# Designing a three-helix minibinder against a SLAP domain-containing protein

Target, SLAP domain-containing protein from Heyndrickxia: MQNLQFERAWDKTISEKDRERINNVFLKTNSSTNRGIQFTPLWQAVNHKSELLVTTLIQNFSEQTLIFNNRKLLYFKNNKLIAEHIFSIPNLLVERNTSIPWTFIFPVNSVLQQADLLNGYIEMDEKNN

Starting binder, a minibinder of 87 residues: DEEEEEEENEAFFEFLEQMLANMAVLVNRYLQDYEEISPKVEKQLRKIYKKIDKARNRKLTPEEKEKFKKELEKFFEFIKKLIKEAQ

Computed backbone of the complex, before any changes:
Amino acid sequence: MQNLQFERAWDKTISEKDRERINNVFLKTNSSTNRGIQFTPLWQAVNHKSELLVTTLIQNFSEQTLIFNNRKLLYFKNNKLIAEHIFSIPNLLVERNTSIPWTFIFPVNSVLQQADLLNGYIEMDEKNN
Amino acid sequence: DEEEEEEENEAFFEFLEQMLANMAVLVNRYLQDYEEISPKVEKQLRKIYKKIDKARNRKLTPEEKEKFKKELEKFFEFIKKLIKEAQ
């Protein structure tokens, strides 16, 4: 059975609509036969520094804790690589059978095009998994 | 313990980054419906960015970090209300 977890920053800041949306995404995927690590899309934005903010539900369907120590994440839209970046987030621990929302911040220099940045998805680079 | 203190600092900074990211999403959605951020919201955003920068550059006790986290949470509630009132 999967657990949906919110870090404190998220638990205290998300709107009721976004909490419901995340819960619905979690429930839809909780009954699946998914395995391993999945990054289920939620939404995207661009901030005042022109950084690409990719919000995803991190879903750990495995029996091992997922950590982000020099983890390369790829952001794709329609099979086109839009951004890639190496993330180290030492206090983000996604325990076995746990789903957690998180926003990955892609710096401006990691984004490969100027427009058409929304509605993509994240994949973890397999070689460093 | 120096290692435990470093882990607490990194966790604190990760908290700050996620708060800022969620704030940016909120602002981005507001701008989809309106062309500019109201002066009230802009003033509060500038204030909180300065507070966060200051916190990143200071050595805070665990109690001060907890107090600052609670202050940020209350500020986010205030911003959400201001955005609703600006509609």
């Amino acid at each position: 059975m999967q657990n949906l977890q919110f870090e404190r920053a998220w638990d205290k800041t998300i709107s009721e609509k976004d909490r419901e949306r995340i819960n619905n995404v979690f429930l839809k995927t909780n009954s699946s036969t998914n395995r391993g690590i999945q990054f289920t899309p939620l939404w995207q934005a661009v901030n005042h520094k022109s950084e690409l903010l990719v919000t995803t539900l991190i879903q750990n369907f495995s029996e091992q804790t997922l950590i982000f120590n020099n983890r390369k994440l790829l952001y794709f839209k329609n099979n086109k690589l839009i951004a890639e970046h190496i993330f180290s987030i030492p206090n983000l621990l996604v325990e076995r059978n746990t789903s957690i929302p998180w926003t990955f911040i892609f710096p401006v220099n990691s984004v490969l095009q100027q427009a058409d940045l929304l509605n993509g998805y994240i994949e973890m680079d397999e070689k460093n998994n | 313990d120096e290692e435990e203190e470093e882990e607490e600092n990194e966790a604190f900074f990760e908290f700050l980054e996620q708060m800022l990211a969620n704030m940016a999403v909120l602002v981005n959605r507001y701008l989809q419906d309106y062309e500019e951020i109201s002066p009230k919201v802009e003033k509060q955003l500038r204030k909180i960015y300065k507070k966060i920068d200051k916190a990143r550059n200071r050595k805070l006790t665990p109690e001060e970090k907890e107090k600052f986290k609670k202050e940020l949470e209350k500020f986010f509630e205030f911003i959400k209300k201001l955005i609703k009132e600006a509609q």

The structures and the effects described here are computed, not measured: each effect rests on an interface score from a structure prediction model.

## Helix 2 and the middle of helix 1

The first mutant carries the substitution Leu45 to Ala, in helix 2 of the binder. The starting design serves as the reference. In it, Leu45 makes no lasting contact with the target, so this substitution tests a residue outside the interface itself. Introducing Leu45 to Ala into the binder is predicted to decrease its affinity for the target by a wide margin. The model cannot place the mutant with confidence, so there are no new contacts to read, and the old ones do not explain the loss. One possible reason is that Ala, much smaller than Leu, leaves the binder's own packing looser. The reference stays as it was.

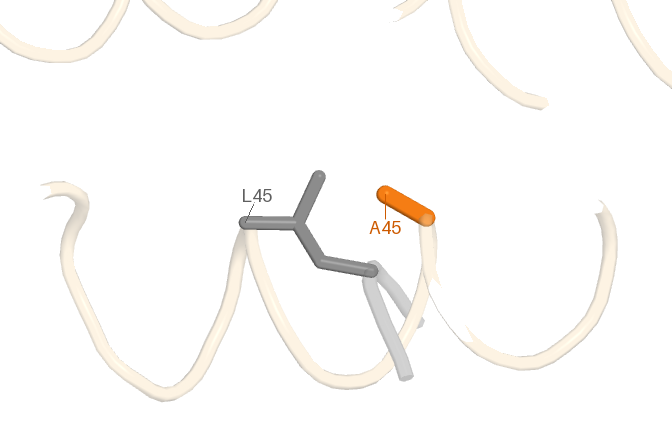
Close-up of Leu45 to Ala laid onto the earlier design's pose, with the old side chain in gray and the new one in orange; no target residue, which would be blue, is close enough to be drawn. Throughout, dashed lines are the polar contacts of just the one model drawn; the text counts only contacts that most of the models share.

The next mutant turns to the middle of helix 1, with Gln18 to Thr. In the reference, Gln18 hydrogen-bonds with the target's Trp10, uses its side chain to hydrogen-bond to the backbone of Thr103, and packs against Trp102 and Thr103. Following Gln18 to Thr, this binder is predicted to bind the target far less tightly. Thr18 rests only on Ala9 of the target. Elsewhere, the binder's Phe15 loses its packing on Arg8, and its Lys69 no longer sits close to that same positive charge. The likely reason is that Thr is shorter than Gln and has no amide, so it does not replace the hydrogen bonds. The substitution is not kept.

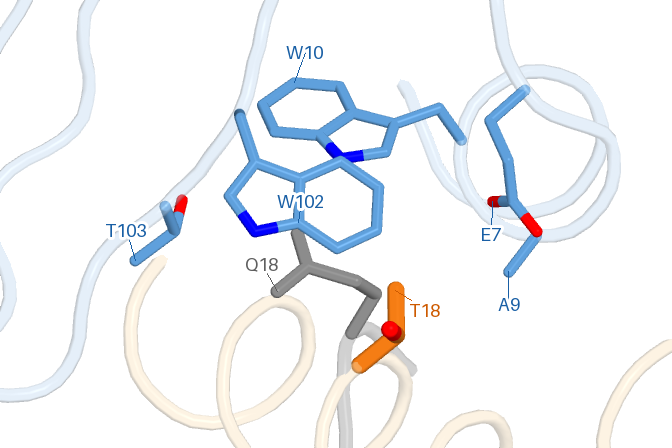
Close-up of Gln18 to Thr, with Glu7, Ala9, Trp10, Trp102 and Thr103 of the target.

One turn further along helix 1, Ala21 to Val adds a little bulk where the reference has a very small side chain. Ala21 packs against Thr103 of the target. The Ala21 to Val variant of the binder is predicted to lose a great deal of affinity. No trustworthy pose comes out of the model, so the new contacts are unknown. A plausible reading is crowding: Val is larger than Ala, and the space beside Thr103 may not admit it. The reference keeps Ala21.

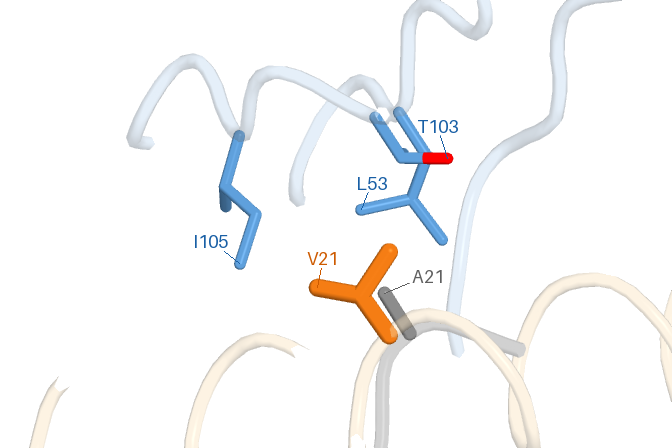
Close-up of Ala21 to Val, with Leu53, Thr103 and Ile105 of the target.

## The Tyr49 edge, the start of helix 1 and the end of helix 3

Back in helix 2, the substitution is Tyr49 to Gln. The aromatic side chain of Tyr49 lies against the target's His48 in the reference. Tyr49 to Gln probably makes little or no difference to predicted binding. Gln49 has only slight contact with His48 and Lys49, while the unchanged Gln18 now also packs against Ala9. It seems that this edge contributes little that depends on an aromatic ring. With no clear gain, the reference stays in place.

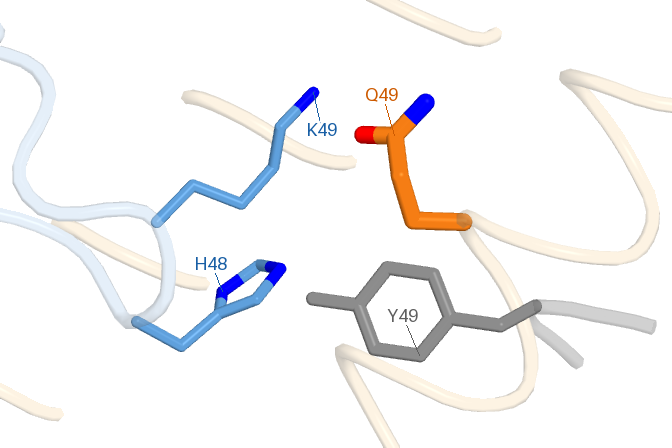
Close-up of Tyr49 to Gln, with His48 and Lys49 of the target.

Near the start of helix 1, the substitution Glu14 to Tyr replaces a negative charge with a large aromatic side chain. In the reference, Glu14 packs against Ile89 and Asn91 of the target, and its side chain hydrogen-bonds to the backbone of Asn91. Consequence of Glu14 to Tyr: weakened predicted binding. Tyr14 reaches the same loop differently, with a side-chain hydrogen bond to the backbone of Ser88 and packing on Ile89 and Pro90. One hydrogen bond has been exchanged for another, so the contacts alone do not explain the loss. The reference keeps Glu14.

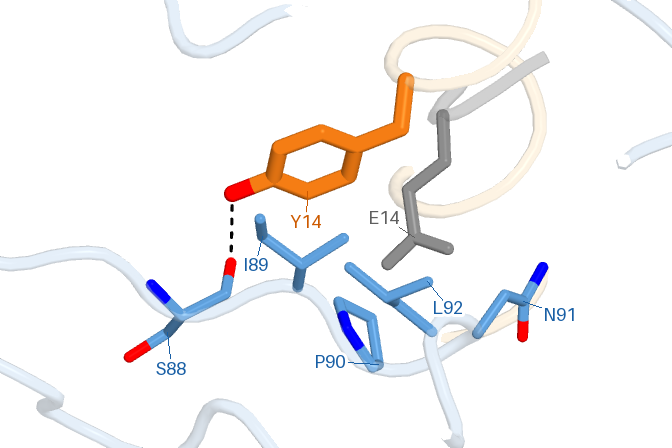
Close-up of Glu14 to Tyr, with Ser88, Ile89, Pro90, Asn91 and Leu92 of the target.

At the far end of helix 3, Lys80 to Glu reverses a charge. The side chain of Lys80 hydrogen-bonds to the backbone of the target's Thr13 in the reference. Introducing Lys80 to Glu into the binder is predicted to decrease its affinity for the target severely. The mutant has no reliable pose, so what Glu80 would touch cannot be said. The probable cause is the change from a positive to a negative side chain, which may be unable to stand in for Lys80 at the Thr13 backbone. Lys80 remains in the reference.

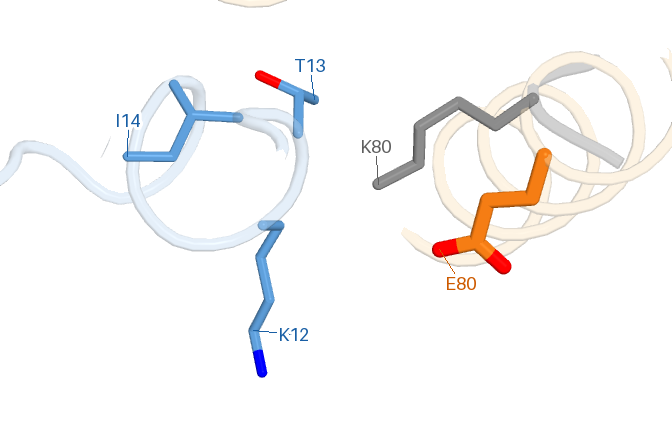
Close-up of Lys80 to Glu laid onto the earlier design's pose, with Lys12, Thr13 and Ile14 of the target.

## Helix 1 along Ala9 and Ile105

Met19 to Phe places an aromatic ring in helix 1 where the reference has a flexible, unbranched side chain. Met19 packs against Ala9 and Thr13 of the target. Following Met19 to Phe, this binder is predicted to bind the target much less tightly. Again the model settles on no dependable pose. Both side chains are hydrophobic, so a difference in shape is the likelier cause: the rigid, bulkier ring may not fit where Met19 does. The reference is unchanged.

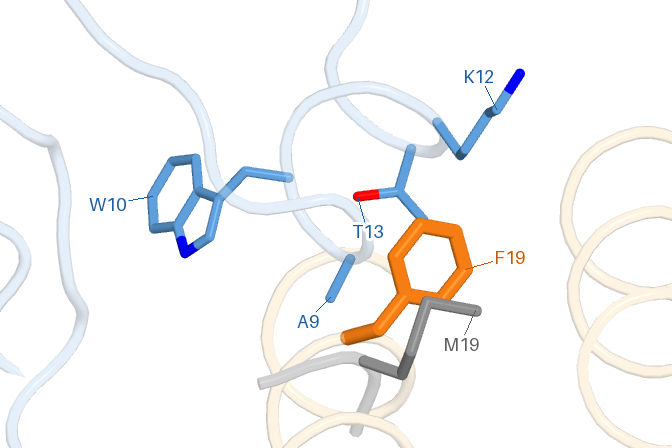
Close-up of Met19 to Phe laid onto the earlier design's pose, with Ala9, Trp10, Lys12 and Thr13 of the target.

The neighboring substitution, Glu17 to Leu, exchanges a charged side chain for a hydrophobic one. Glu17 makes only marginal contact with the target's Ile105. The Glu17 to Leu variant of the binder is predicted to keep its affinity, or very nearly. Leu17 meets Ile105 just as lightly, and Gln18 picks up packing on Ala9. A side chain with so little contact probably has little influence, whether charged or hydrophobic. The reference keeps Glu17.

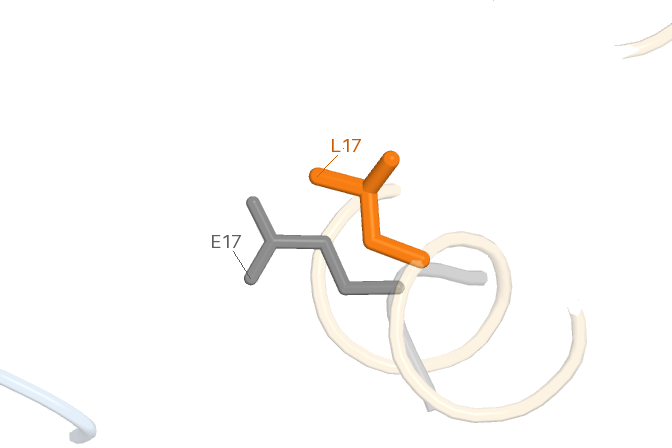
Close-up of Glu17 to Leu, where no target residue is close enough to be drawn.

Phe15 to Met makes the opposite exchange to the one at position 19, with a ring giving way to a flexible chain. In the reference, Phe15 packs against Arg8 and Ala9 of the target. Phe15 to Met probably improves predicted binding. Met15 packs against Ala9 but no longer against Arg8, so the contacts, fewer than before, do not account for the gain. Perhaps the flexible Met settles more easily against the small Ala9. This substitution is carried forward, and the reference now contains Met15.

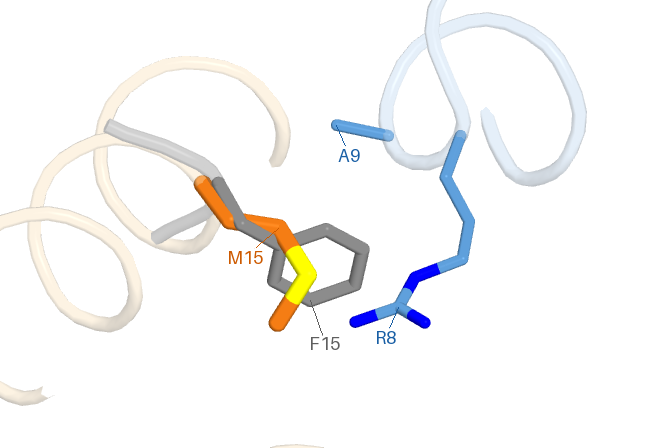
Close-up of Phe15 to Met, with Arg8 and Ala9 of the target.

## Tyr49 and Gln18 beside Met15

Tyr49 to Gln now appears again, this time in the presence of Met15. In the new reference, Tyr49 is better engaged than before: it hydrogen-bonds with the target's Asn47 and packs against His48 and Lys49. Consequence of Tyr49 to Gln: predicted binding preserved, within a narrow margin. Gln49 hydrogen-bonds with His48 and packs on Lys49. Elsewhere, Gln18 gains packing on Trp10 and Thr103, and the binder's Leu20 gains packing on His48, while its Tyr30 loses packing on Asp18. A polar side chain can apparently serve this edge about as well as an aromatic one. The reference keeps Tyr49.

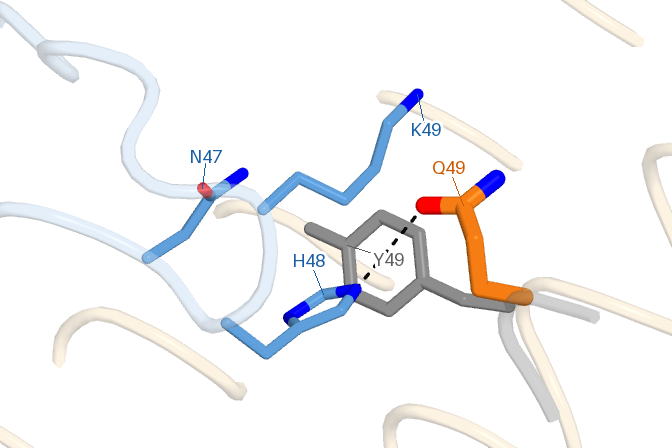
Close-up of Tyr49 to Gln in the Met15 background, with Asn47, His48 and Lys49 of the target.

Gln18 to Met keeps a long side chain in the middle of helix 1 but removes its amide. Gln18 still hydrogen-bonds with Trp10, packs on Trp102, and reaches the backbone of Thr103 with a side-chain hydrogen bond. Introducing Gln18 to Met into the binder is predicted to decrease its affinity for the target greatly. The mutant's pose is too uncertain to supply contacts. Since Met is similar in length to Gln, the missing amide is the more likely cause. Gln18 stays in the reference.

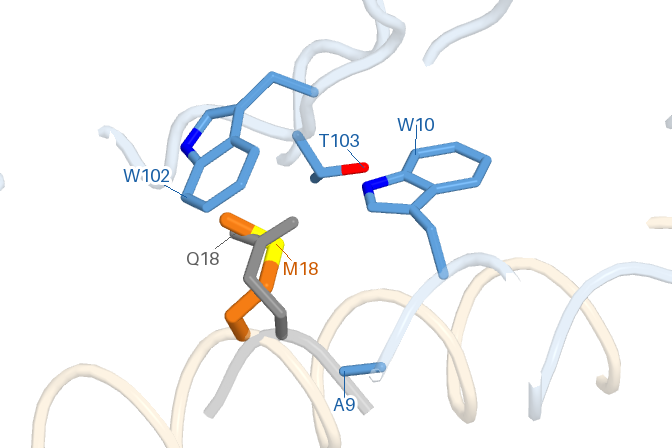
Close-up of Gln18 to Met, with Ala9, Trp10, Trp102 and Thr103 of the target.

## Position 26, Gln18 and Asp18

Leu26 to Asn brings a small polar side chain to a position further along helix 1. In the reference, Leu26 only grazes Thr13, Ser15 and Asp18 of the target. Following Leu26 to Asn, this binder is predicted to bind the target less tightly. Asn26 itself gains contacts, packing on Trp10 and Thr13 and hydrogen-bonding with Thr13, but the whole binder shifts. Ala11 now packs on Pro90, Met15 on Asn91, and the side chain of Glu14 hydrogen-bonds to the backbone of Ser88. In exchange, Glu14 leaves Ile89, and Gln18 loses both its hydrogen bond with Trp10 and its packing on Trp102. The losses at Gln18 probably outweigh the local gains. The reference keeps Leu26.

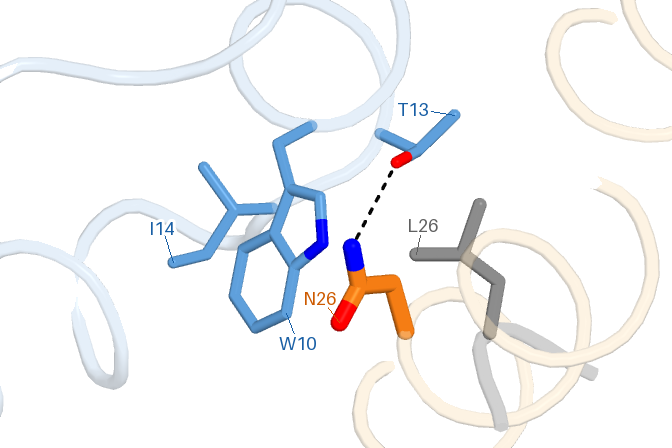
Close-up of Leu26 to Asn, with the old binder laid onto the new pose and Trp10, Thr13 and Ile14 of the target.

At the same position, Leu26 to Phe offers a larger, aromatic side chain in place of the lightly touching Leu. The Leu26 to Phe variant of the binder is predicted to gain affinity. Phe26 packs against the target's Ser15. Gln18 adds packing on Ala9 and Thr103, and Met23 adds packing on Thr13. The likely reason is size: Phe offers more surface to the loop than Leu does. The substitution is carried forward, so the reference now contains Met15 and Phe26.

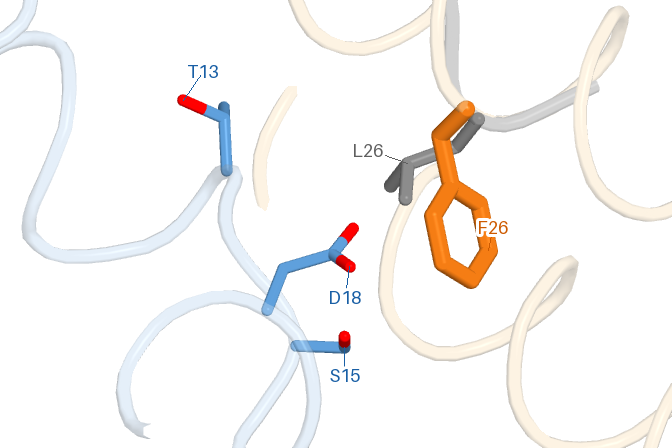
Close-up of Leu26 to Phe, with Thr13, Ser15 and Asp18 of the target.

Gln18 to Leu puts a purely hydrophobic side chain in the middle of helix 1. In this reference, Gln18 packs against Ala9, Trp102 and Thr103, hydrogen-bonds with Trp10, and hydrogen-bonds through its side chain to the backbone of Thr103. Gln18 to Leu probably impairs predicted binding, and heavily. No confident arrangement of the mutant emerges. Leu can pack but cannot form the hydrogen bonds of an amide, which is the simplest explanation and also fits Thr and Met at this position. Gln18 is retained.

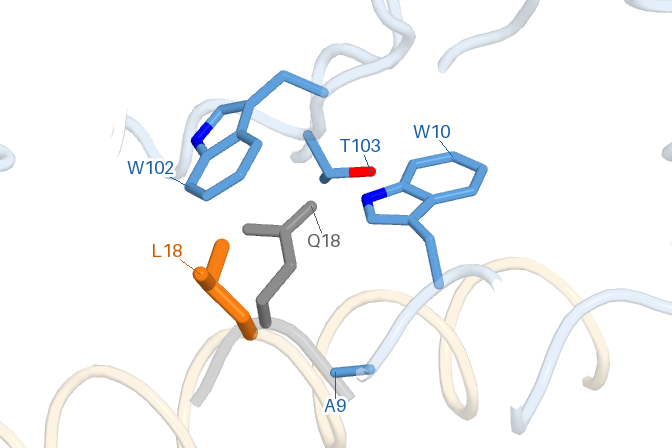
Close-up of Gln18 to Leu, with Ala9, Trp10, Trp102 and Thr103 of the target.

Tyr30 to Phe removes a single hydroxyl group and leaves the ring. Tyr30 hydrogen-bonds with the target's Asp18 and packs against it. Consequence of Tyr30 to Phe: severely weakened predicted binding. Phe30 has no lasting contact with the target, and Met15 loses its packing on Ala9. Because the two side chains differ only in the hydroxyl, the lost hydrogen bond with Asp18 is the probable cause. The reference keeps Tyr30.

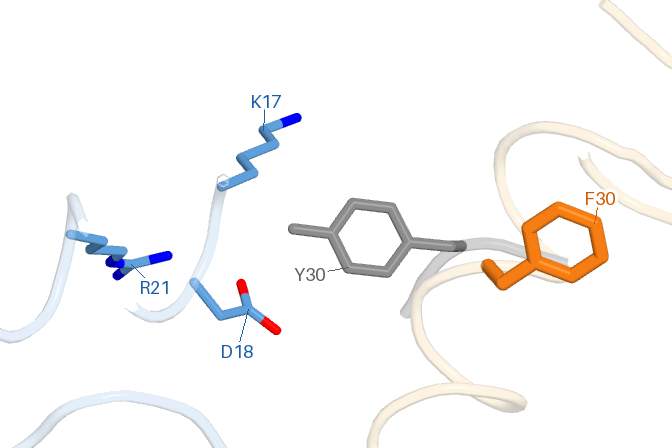
Close-up of Tyr30 to Phe, with Lys17, Asp18 and Arg21 of the target.

## Helix 2 away from the target

Glu42 to Lys reverses a charge in helix 2, at a residue with no lasting target contact in the reference. Introducing Glu42 to Lys into the binder is predicted to leave its affinity for the target more or less unchanged. Lys42 does not settle against the target either. The position is probably too remote for its charge to matter much. The reference is not replaced.

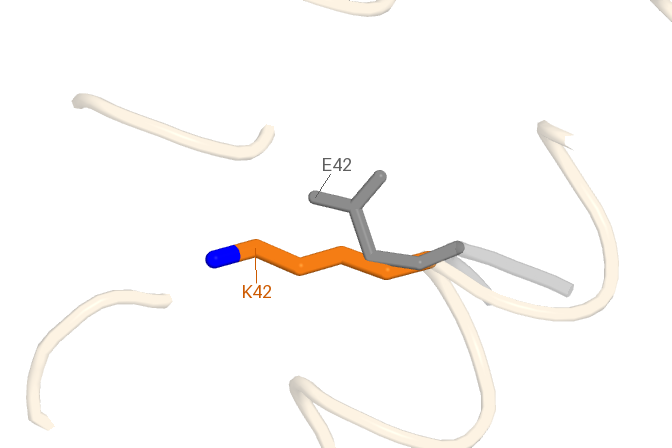
Close-up of Glu42 to Lys, where no target residue is close enough to be drawn.

The best design overall is therefore the starting binder with Phe15 to Met and Leu26 to Phe. Its predicted binding is far stronger than that of the start, and its modelled interface is confident.

Final binder: DEEEEEEENEAFFEMLEQMLANMAVFVNRYLQDYEEISPKVEKQLRKIYKKIDKARNRKLTPEEKEKFKKELEKFFEFIKKLIKEAQ

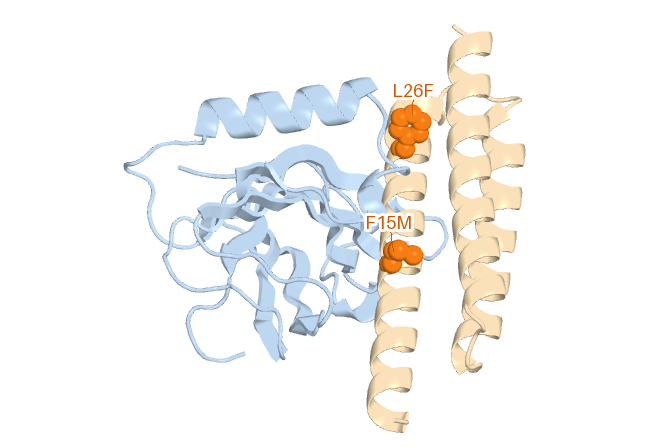
The whole final complex, with the target in pale blue, the binder in pale orange, and the side chains that differ from the start as orange spheres.

## What this target wants from a binder

The predictions favor a binder that carries its interface mainly on helix 1. At its center, position 18 calls for Gln, a side chain long enough to reach Trp10 and the Thr103 backbone and polar enough to hydrogen-bond with both. Thr, Met and Leu are all predicted to cost much affinity there. At position 30, Tyr is favored for its hydroxyl, which meets Asp18; the ring alone does not suffice.

Around these polar anchors, the fit is particular. Position 21, beside Thr103, favors small Ala over Val. Positions 15 and 19, near Ala9, both favor flexible Met over Phe, though the contacts do not explain the gain at 15. Position 26 favors a large hydrophobic side chain facing Ser15: Phe does better than Leu, and Asn does worse. Asn also shows that new local contacts can be a poor bargain if they shift the binder and disturb Gln18.

At the ends of the interface, Glu is preferred to Tyr at position 14, for reasons that remain unclear, and Lys to Glu at position 80, near Thr13. Position 49 accepts either Tyr or Gln, while positions 17 and 42 tolerate changes of charge. Freedom outside the interface has limits, however: Leu45 touches nothing on the target, yet shrinking it to Ala is predicted to be very costly. The advice is to preserve the hydrogen bonds of Gln18 and Tyr30, avoid extra bulk at 19 and 21, and look for added hydrophobic surface where contact is still light, as at position 26.